Target, a bacterial Rieske domain-containing protein: MSVDVGALDDFVVGEPRQLHVADKVLVGVRIDDEVFVLDDRCSHEEFPLSEGTVDLYSCEIECARHGAMFRLRDGEPMSLPATKPVGYYEVAIRDGRVEVFVP

Starting nanobody: QVQLQESGGGLVQAGGSLRLSCAVSGSIFRIYLLDWYRQAPGKQRELVASLDLYGRTDYADSVKGRFTITRDNAKNTVYLQMNSLKPEDTAVYYCHAFAALSPRTNEAYDYWGQGTQVTVSS

Structure prediction before any mutation:
């Protein structure tokens, strides 16, 4: 199923945005004309990724608690202390609206 | 350019079965939805069956239990198996895809086939 989470223009490039989709809390990050959506909880400490920092060059998000890095394209951990991925969700943009597909 | 080609429509007696096919071709990066719609004379086009990229299906109440949507990923083909057909199922059936053409953006577009006529006689 898909859920409309807002206009693309409302996503500020590089600024994480917390999203509430069905019974999940997710984080959306815009880079250029793409939006990436992950679970909003760092797999290491369950701290909100939406409070972290985005590295636009590497396409990664840093958990604010312990500095763990996750790749935005697939949620893979890129640095310790994280060793497990965070959930990743497919996204489409329709007529300037961001739609998130949830399993 | 993306093209959707329906086949399998025709005339069938009530209680019979038909299998519609839709071949999806062209340069496609990702298909988010593959659907079947239908439009009877004098009525609005309505969703009949939907299949998303996670394999989840949804059906109109009027066809639930009688119709089944499936996909052959290797052939980029979606099917609609229609069983226990009724005269009320008479319509033009349209294949629909919601798909992105490029990995550089999440932009996706709606693509439609030309339609195939299904006629169910009493």
């Amino acid at each position: 199923m898909s859920v409309d989470v807002g206009a693309l223009d409302d996503f500020v490039v590089g600024e994480p945005r917390q999203l509430h989709v069905a019974d999940k809390v997710l984080v959306g990050v815009r880079i250029d004309d793409e939006v990436f959506v992950l679970d909003d909880r760092c797999s290491h400490e369950e701290f909100p990724l939406s409070e972290g920092t985005v590295d636009l060059y590497s396409c990664e998000i840093e958990c604010a608690r312990h500095g763990a890095m996750f790749r935005l394209r697939d949620g893979e951990p890129m640095s310790l202390p994280a060793t497990k991925p965070v959930g990743y969700y497919e996204v489409a943009i329709r007529d300037g609206r961001v739609e998130v597909f949830v399993p | 350019q993306v093209q959707l080609q329906e086949s399998g429509g025709g005339l069938v007696q009530a209680g019979g079965s038909l299998r519609l096919s839709c071949a999806v071709s062209g340069s496609i990066f990702r298909i988010y939805l593959l659907d079947w719609y239908r439009q009877a004379p004098g009525k609005q086009r309505e969703l009949v069956a939907s299949l998303d990229l996670y394999g989840r299906t949804d059906y109109a109440d009027s066809v639930k239990g009688r119709f089944t949507i499936t996909r052959d990923n290797a052939k980029n083909t979606v099917y609609l198996q229609m069983n226990s057909l009724k005269p009320e199922d008479t319509a033009v059936y349209y294949c629909h895809a919601f798909a992105a053409l490029s990995p550089r953006t999440n932009e996706a577009y709606d693509y439609w086939g030309q339609g195939t006529q299904v006629t169910v006689s009493s």

The site lay mainly on the target's strands, where Val91, Ala92, Ile93 and Phe101 offered a nonpolar surface bordered by charged Glu34, Glu90 and Arg94. Nothing was tested at the bench, so all structures and outcomes are predictions. Numbering is sequential along each chain, without an antibody scheme, and every replacement was in the nanobody.

Trial 1 put tryptophan in place of Tyr32 in CDR1 and leucine in place of Glu107 in CDR3. Tyr32 had rested on target Val91, Ala92 and Phe101 and hydrogen-bonded to the Val91 backbone, while Glu107 lay against target Ile93. The pair sharply reduced predicted affinity. No reliable complex emerged, possibly because the larger ring did not fit.

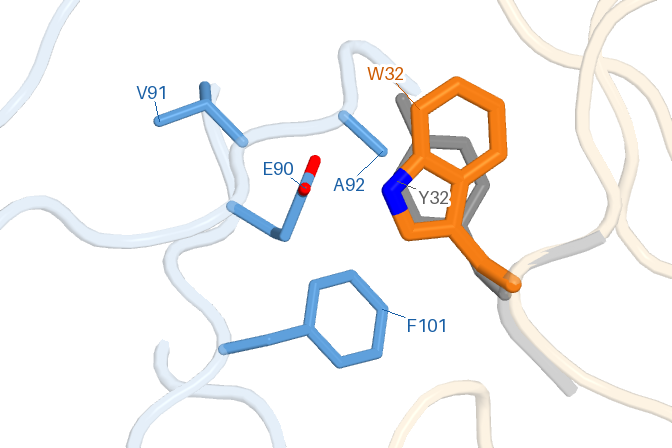
Tryptophan in place of Tyr32 near target Val91 and Phe101, with the old side chain gray, the new one orange and target residues blue. These views use one predicted model apiece and draw its polar contacts as dashes; the discussion ignores those that don't recur across predictions.

Trial 2 placed threonine at Leu33 and lysine at Tyr54 of CDR2. Both originals touched target Phe101, and Tyr54 also covered target Val102 and Pro103 and bonded to the Glu90 and Phe101 backbones. Per the model, recognition was probably severely impaired. The binding mode became uncertain, plausibly because polar side chains covered this nonpolar patch poorly.

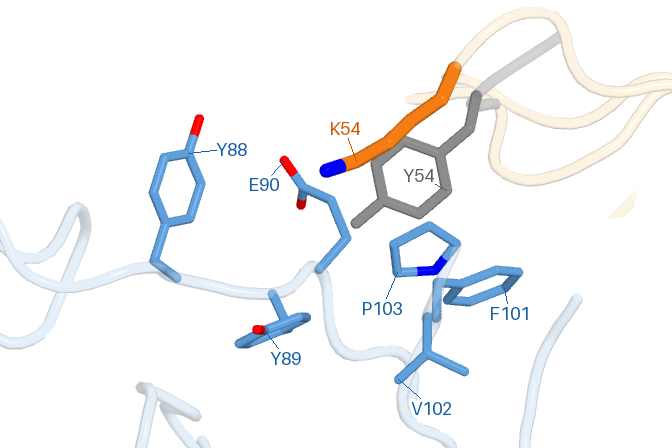
Lysine in place of Tyr54, near target Glu90, Phe101 and Pro103.

Trial 3 introduced methionine for Tyr32, arginine for Tyr54 and lysine for Phe98, a CDR3 residue lying across target Ala92, Arg94 and Phe101. The expected effect was much weaker binding. No convincing fit remained, perhaps because the rings around target Phe101 were gone and lysine brought positive charge toward Arg94.

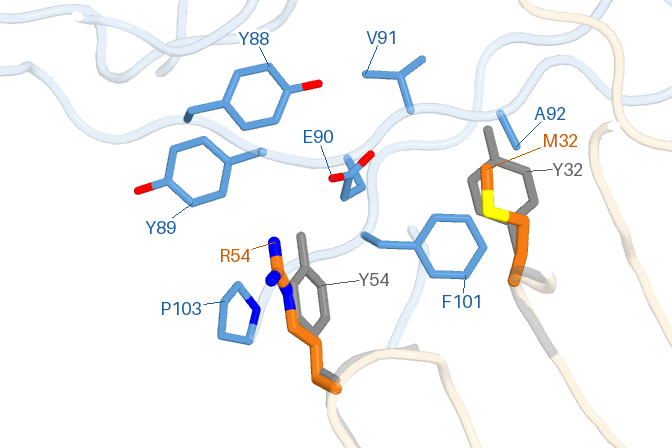
Arginine for Tyr54 and methionine for Tyr32, overlaid on the earlier pose near target Val91 and Phe101.

Trial 4 exchanged Arg56 for phenylalanine, Phe98 for tryptophan and Asn106 for valine. Arg56 had bonded to the target's Pro103 backbone. Asn106, in CDR3, had nestled among target Glu34, Val91, Ala92 and Ile93, bonding to the Val35 and Val91 backbones. Predicted affinity fell steeply. The nanobody had no dependable placement, and valine's lack of a hydrogen-bonding side chain may have contributed.

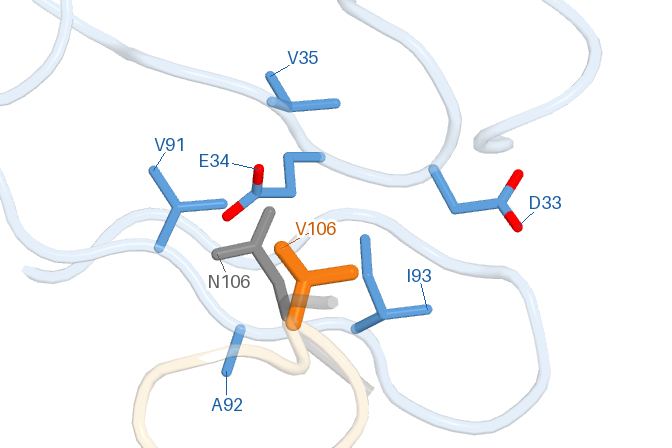
Valine in place of Asn106, near target Val35, Val91 and Ile93.

Trial 5 combined arginine in place of Tyr32 with proline in place of Arg30, which had formed a salt bridge with target Glu90. The model suggested greatly impaired recognition. It found no trustworthy arrangement, perhaps because proline removed the charge pair and constrained CDR1.

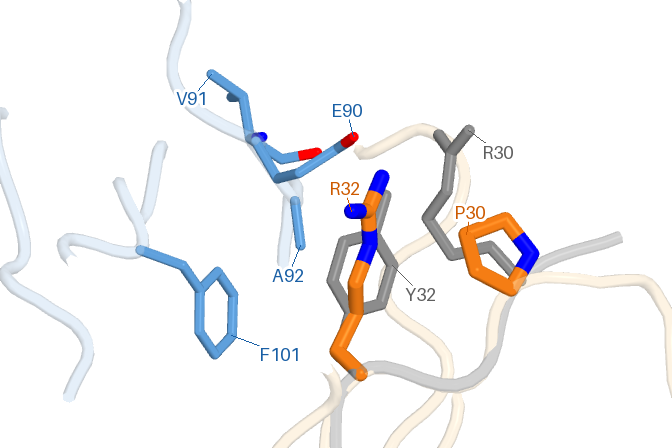
Arginine for Tyr32 and proline for Arg30, overlaid on the earlier pose near target Glu90 and Phe101.

Trial 6 put phenylalanine in place of Leu33, beside target Phe101, and valine in place of Asp110, the CDR3 salt-bridge partner of target Arg94. Binding was predicted to become far weaker. With no settled complex to inspect, crowding and the lost charge pair were both possible causes.

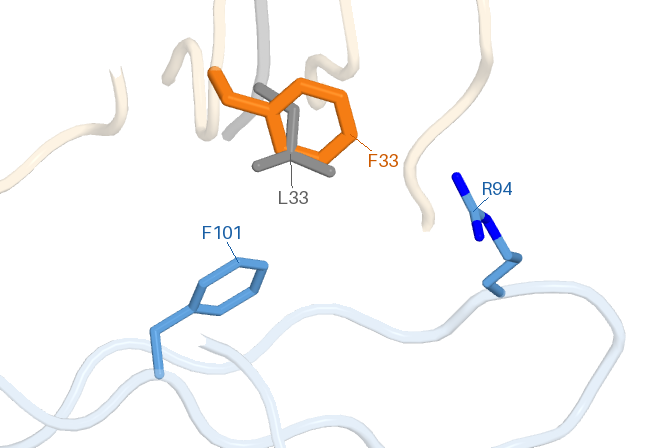
Phenylalanine in place of Leu33, near target Arg94 and Phe101.

Trial 7 substituted glutamine for Asp52, which bonded from CDR2 to the target's Met1 backbone, and aspartate for Thr105, which grazed target Asp33 and Glu34. The replacements greatly reduced computed affinity. The interface was unresolved, and repulsion between the new aspartate and those acidic residues was one plausible reason.

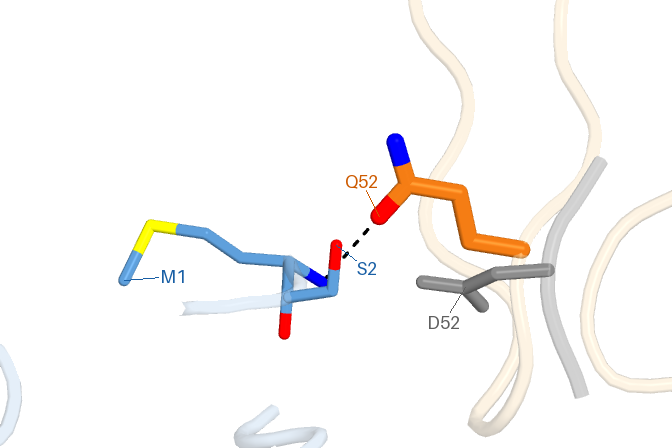
Glutamine in place of Asp52, near target Met1 and Ser2.

Trial 8 brought phenylalanine to Tyr32, glutamine to Phe98 and proline to Asn106, all positions touching target Ala92. According to the model, recognition probably suffered heavily. No clear binding mode survived. Proline may have disturbed the main-chain hydrogen bond between position 106 and target Ile93, though its effect was not isolated.

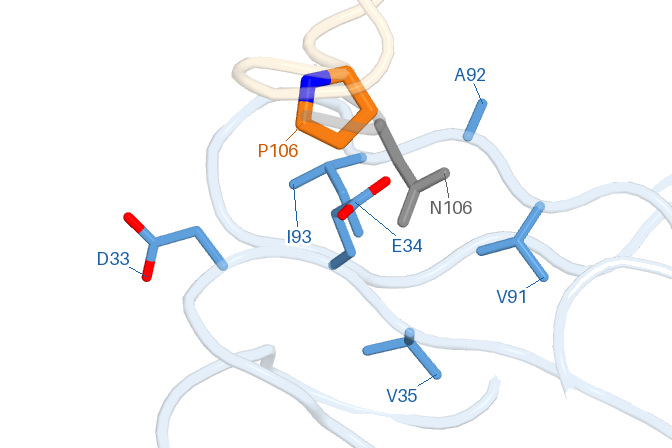
Proline in place of Asn106, near target Val35 and Ile93.

Trial 9 tried leucine for Tyr32, tyrosine for Asp52 and phenylalanine for Asn106, each original having bonded to target backbone. The predicted result was much weaker binding. The complex was again uncertain, possibly because a bulky ring at 106 could not do an amide's work.

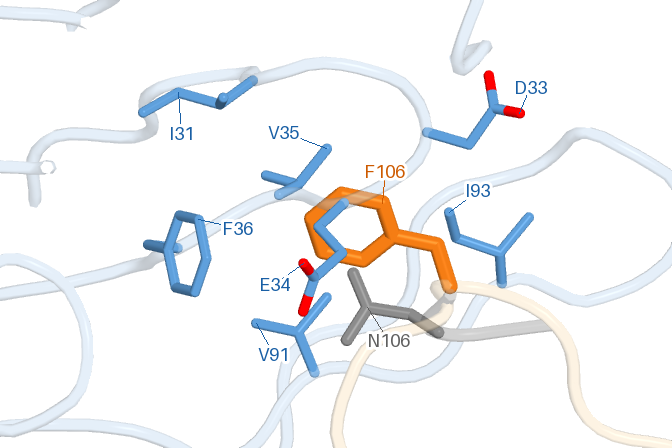
Phenylalanine for Asn106, overlaid on the earlier pose near target Glu34, Val35 and Ile93.

Trial 10 set proline in place of Tyr32, over target Val91 and Phe101, and isoleucine in place of Glu107, against target Ile93. Modelled affinity dropped sharply, leaving the starting design as the incumbent. No credible fit appeared, and proline may have distorted CDR1.

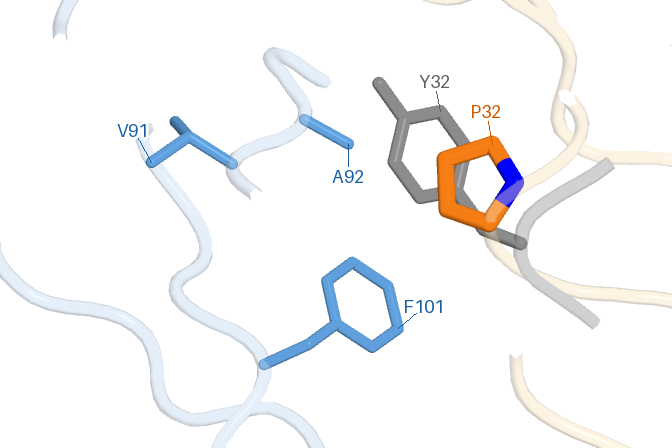
Proline in place of Tyr32, near target Val91, Ala92 and Phe101.

Trial 11 put arginine in place of Ala100, a CDR3 residue without lasting target contact, and glutamine in place of the backbone-binding Asn106. Per the model, recognition probably improved, and this became the incumbent. Gln106 kept the bonds to target Val35 and Ile93 but lost the Val91 bond and Ala92 contact. Arg100 only brushed target Glu34 and Val91. Retaining an amide may explain why glutamine was tolerated, but the contacts did not explain the gain.

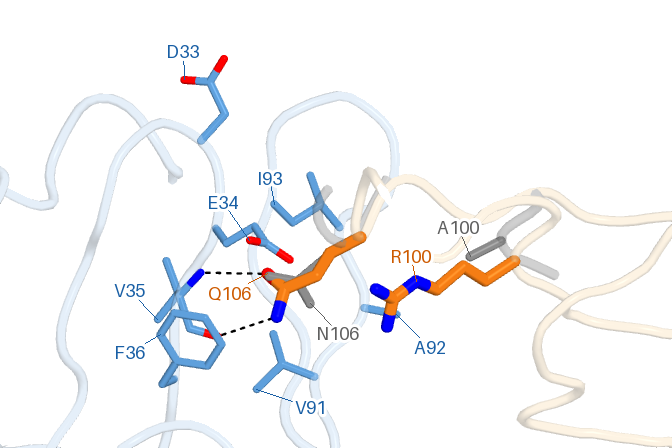
Glutamine for Asn106 and arginine for Ala100, near target Glu34, Val35, Val91 and Ile93.

Trial 12 introduced tyrosine for Phe29, leucine for Tyr32 and glutamate for Asp58. Only Tyr32 had steadily touched the target, at Val91, Ala92 and Phe101. Binding was expected to strengthen, and all three replacements were carried forward. Leu32 lay against target Glu90 and Phe101 without the Val91 bond, while the other two still made no lasting contact. Nanobody Arg100 gained a salt bridge to target Glu90, and Tyr54 lost its bond to that residue's backbone. The smaller leucine may have made room for Arg100, which was absent when leucine appeared in trial 9.

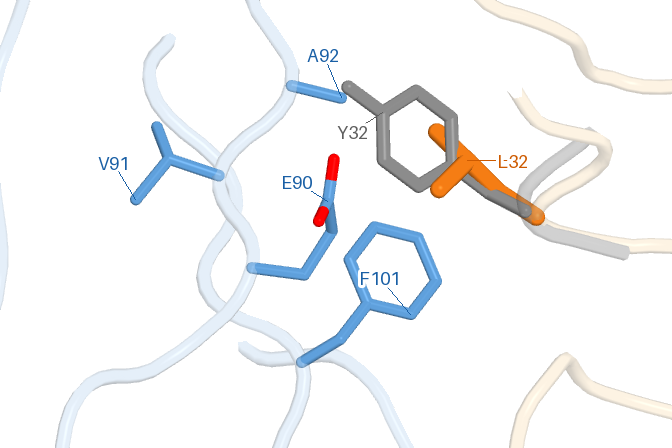
Leucine in place of Tyr32, near target Glu90 and Phe101.

Trial 13 put methionine in place of Leu33, against target Phe101, and arginine in place of Asp110, paired with target Arg94. The replacements reduced predicted affinity relative to the incumbent and were dropped. Met33 preserved the Phe101 contact, whereas Arg110 pressed against Arg94, so attraction turning into repulsion was the likelier cause.

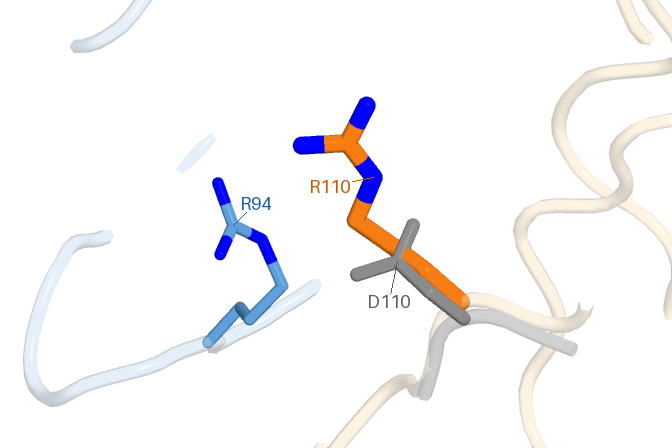
Arginine in place of Asp110, near target Arg94.

Trial 14 substituted tyrosine for Asp52, lysine for Arg100 and tyrosine for Arg104. The originals had respectively bonded to target Met1, paired with Glu90 and skimmed Glu34. By the model, recognition was probably about unchanged, and the incumbent stayed. Tyr52 leaned on target Met1 and Phe101, and Tyr104 remained peripheral. Lys100 kept the salt bridge while touching target Ala92 and bonding to the Val91 backbone. Nanobody Leu33 lost its contact with target Phe101, and Tyr54 shifted its backbone bond from Phe101 to Glu90. Gains and losses may have cancelled.

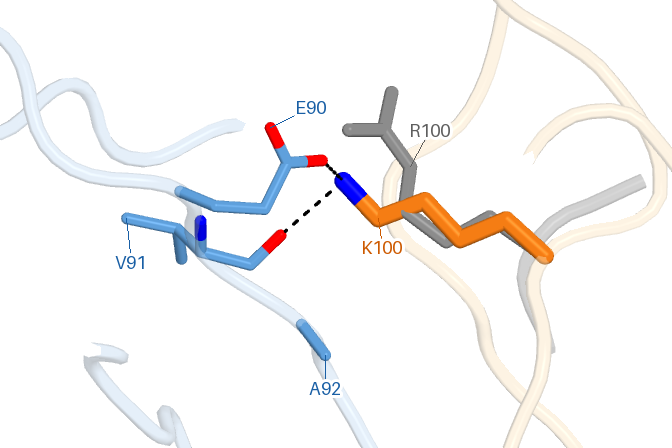
Lysine in place of Arg100, near target Glu90, Val91 and Ala92.

Trial 15 put serine in place of Arg56, by then only grazing target Met1 and Pro103, and tyrosine in place of Glu107, against target Ile93. The predicted effect was stronger binding, and both were kept. Ser56 scarcely reached target Met1, while Tyr107 rested on Ile93. A ring may cover that nonpolar side chain better than glutamate does, although neither replacement was tested alone. Leucine and isoleucine had fared poorly here, but alongside changes at position 32.

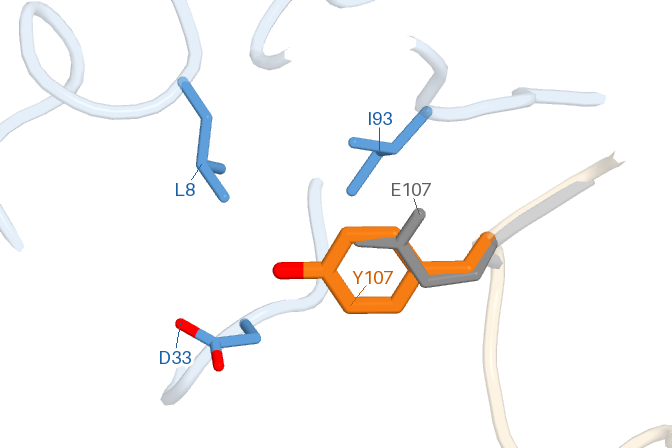
Tyrosine in place of Glu107, near target Leu8, Asp33 and Ile93.

Trial 16 tried lysine for Leu32, which touched target Glu90 and Phe101, and alanine for Ser56, near target Met1. Predicted affinity fell far below the incumbent's. No reliable complex formed, perhaps because lysine placed a charge against the nonpolar patch.

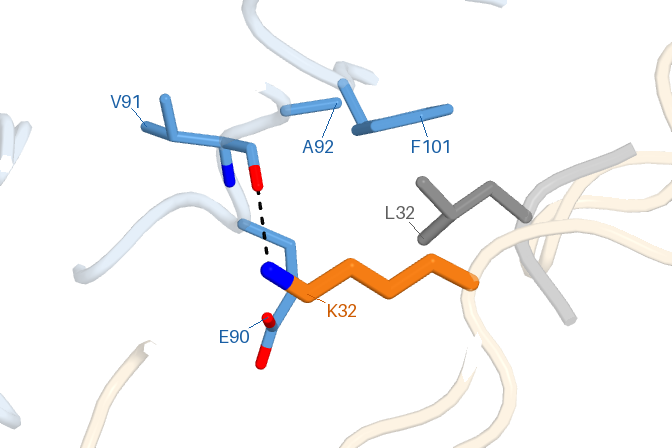
Lysine in place of Leu32, near target Glu90 and Phe101.

The best design came from trial 15 and carried Tyr29, Leu32, Ser56, Glu58, Arg100, Gln106 and Tyr107. It was predicted to bind far better than the start, with a confidently modelled interface.

Final nanobody: QVQLQESGGGLVQAGGSLRLSCAVSGSIYRILLLDWYRQAPGKQRELVASLDLYGSTEYADSVKGRFTITRDNAKNTVYLQMNSLKPEDTAVYYCHAFARLSPRTQYAYDYWGQGTQVTVSS

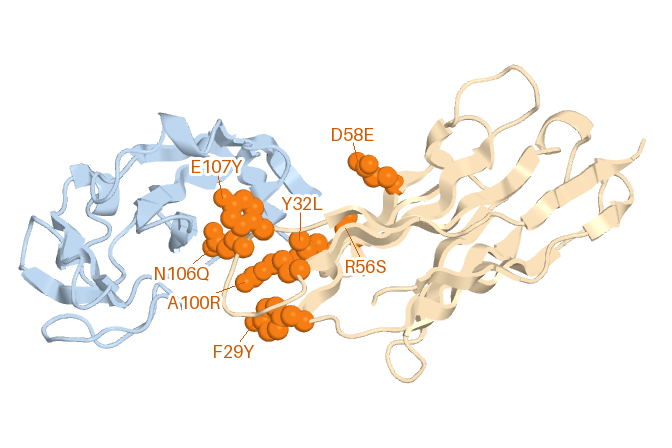
The final complex, with the target pale blue, the nanobody pale orange and side chains differing from the start as orange spheres.

The predictions favored nonpolar and aromatic cover for target Phe101, supplied by nanobody Leu32, Leu33, Leu53, Tyr54 and Phe98. Around it they favored complementary charges: Arg30 and arginine or lysine at 100 facing target Glu90, and Asp110 facing target Arg94. In CDR3 they favored an amide at 106 reaching the target's Val35 backbone, main-chain bonds from 106 and Ala108 to target Ile93, and possibly a ring at 107. They disfavored designs with positive charge at 32, 54, 98 or 110, proline at 30, 32 or 106, or a nonpolar residue at 106. Because every trial combined replacements, each single-position preference remained an inference.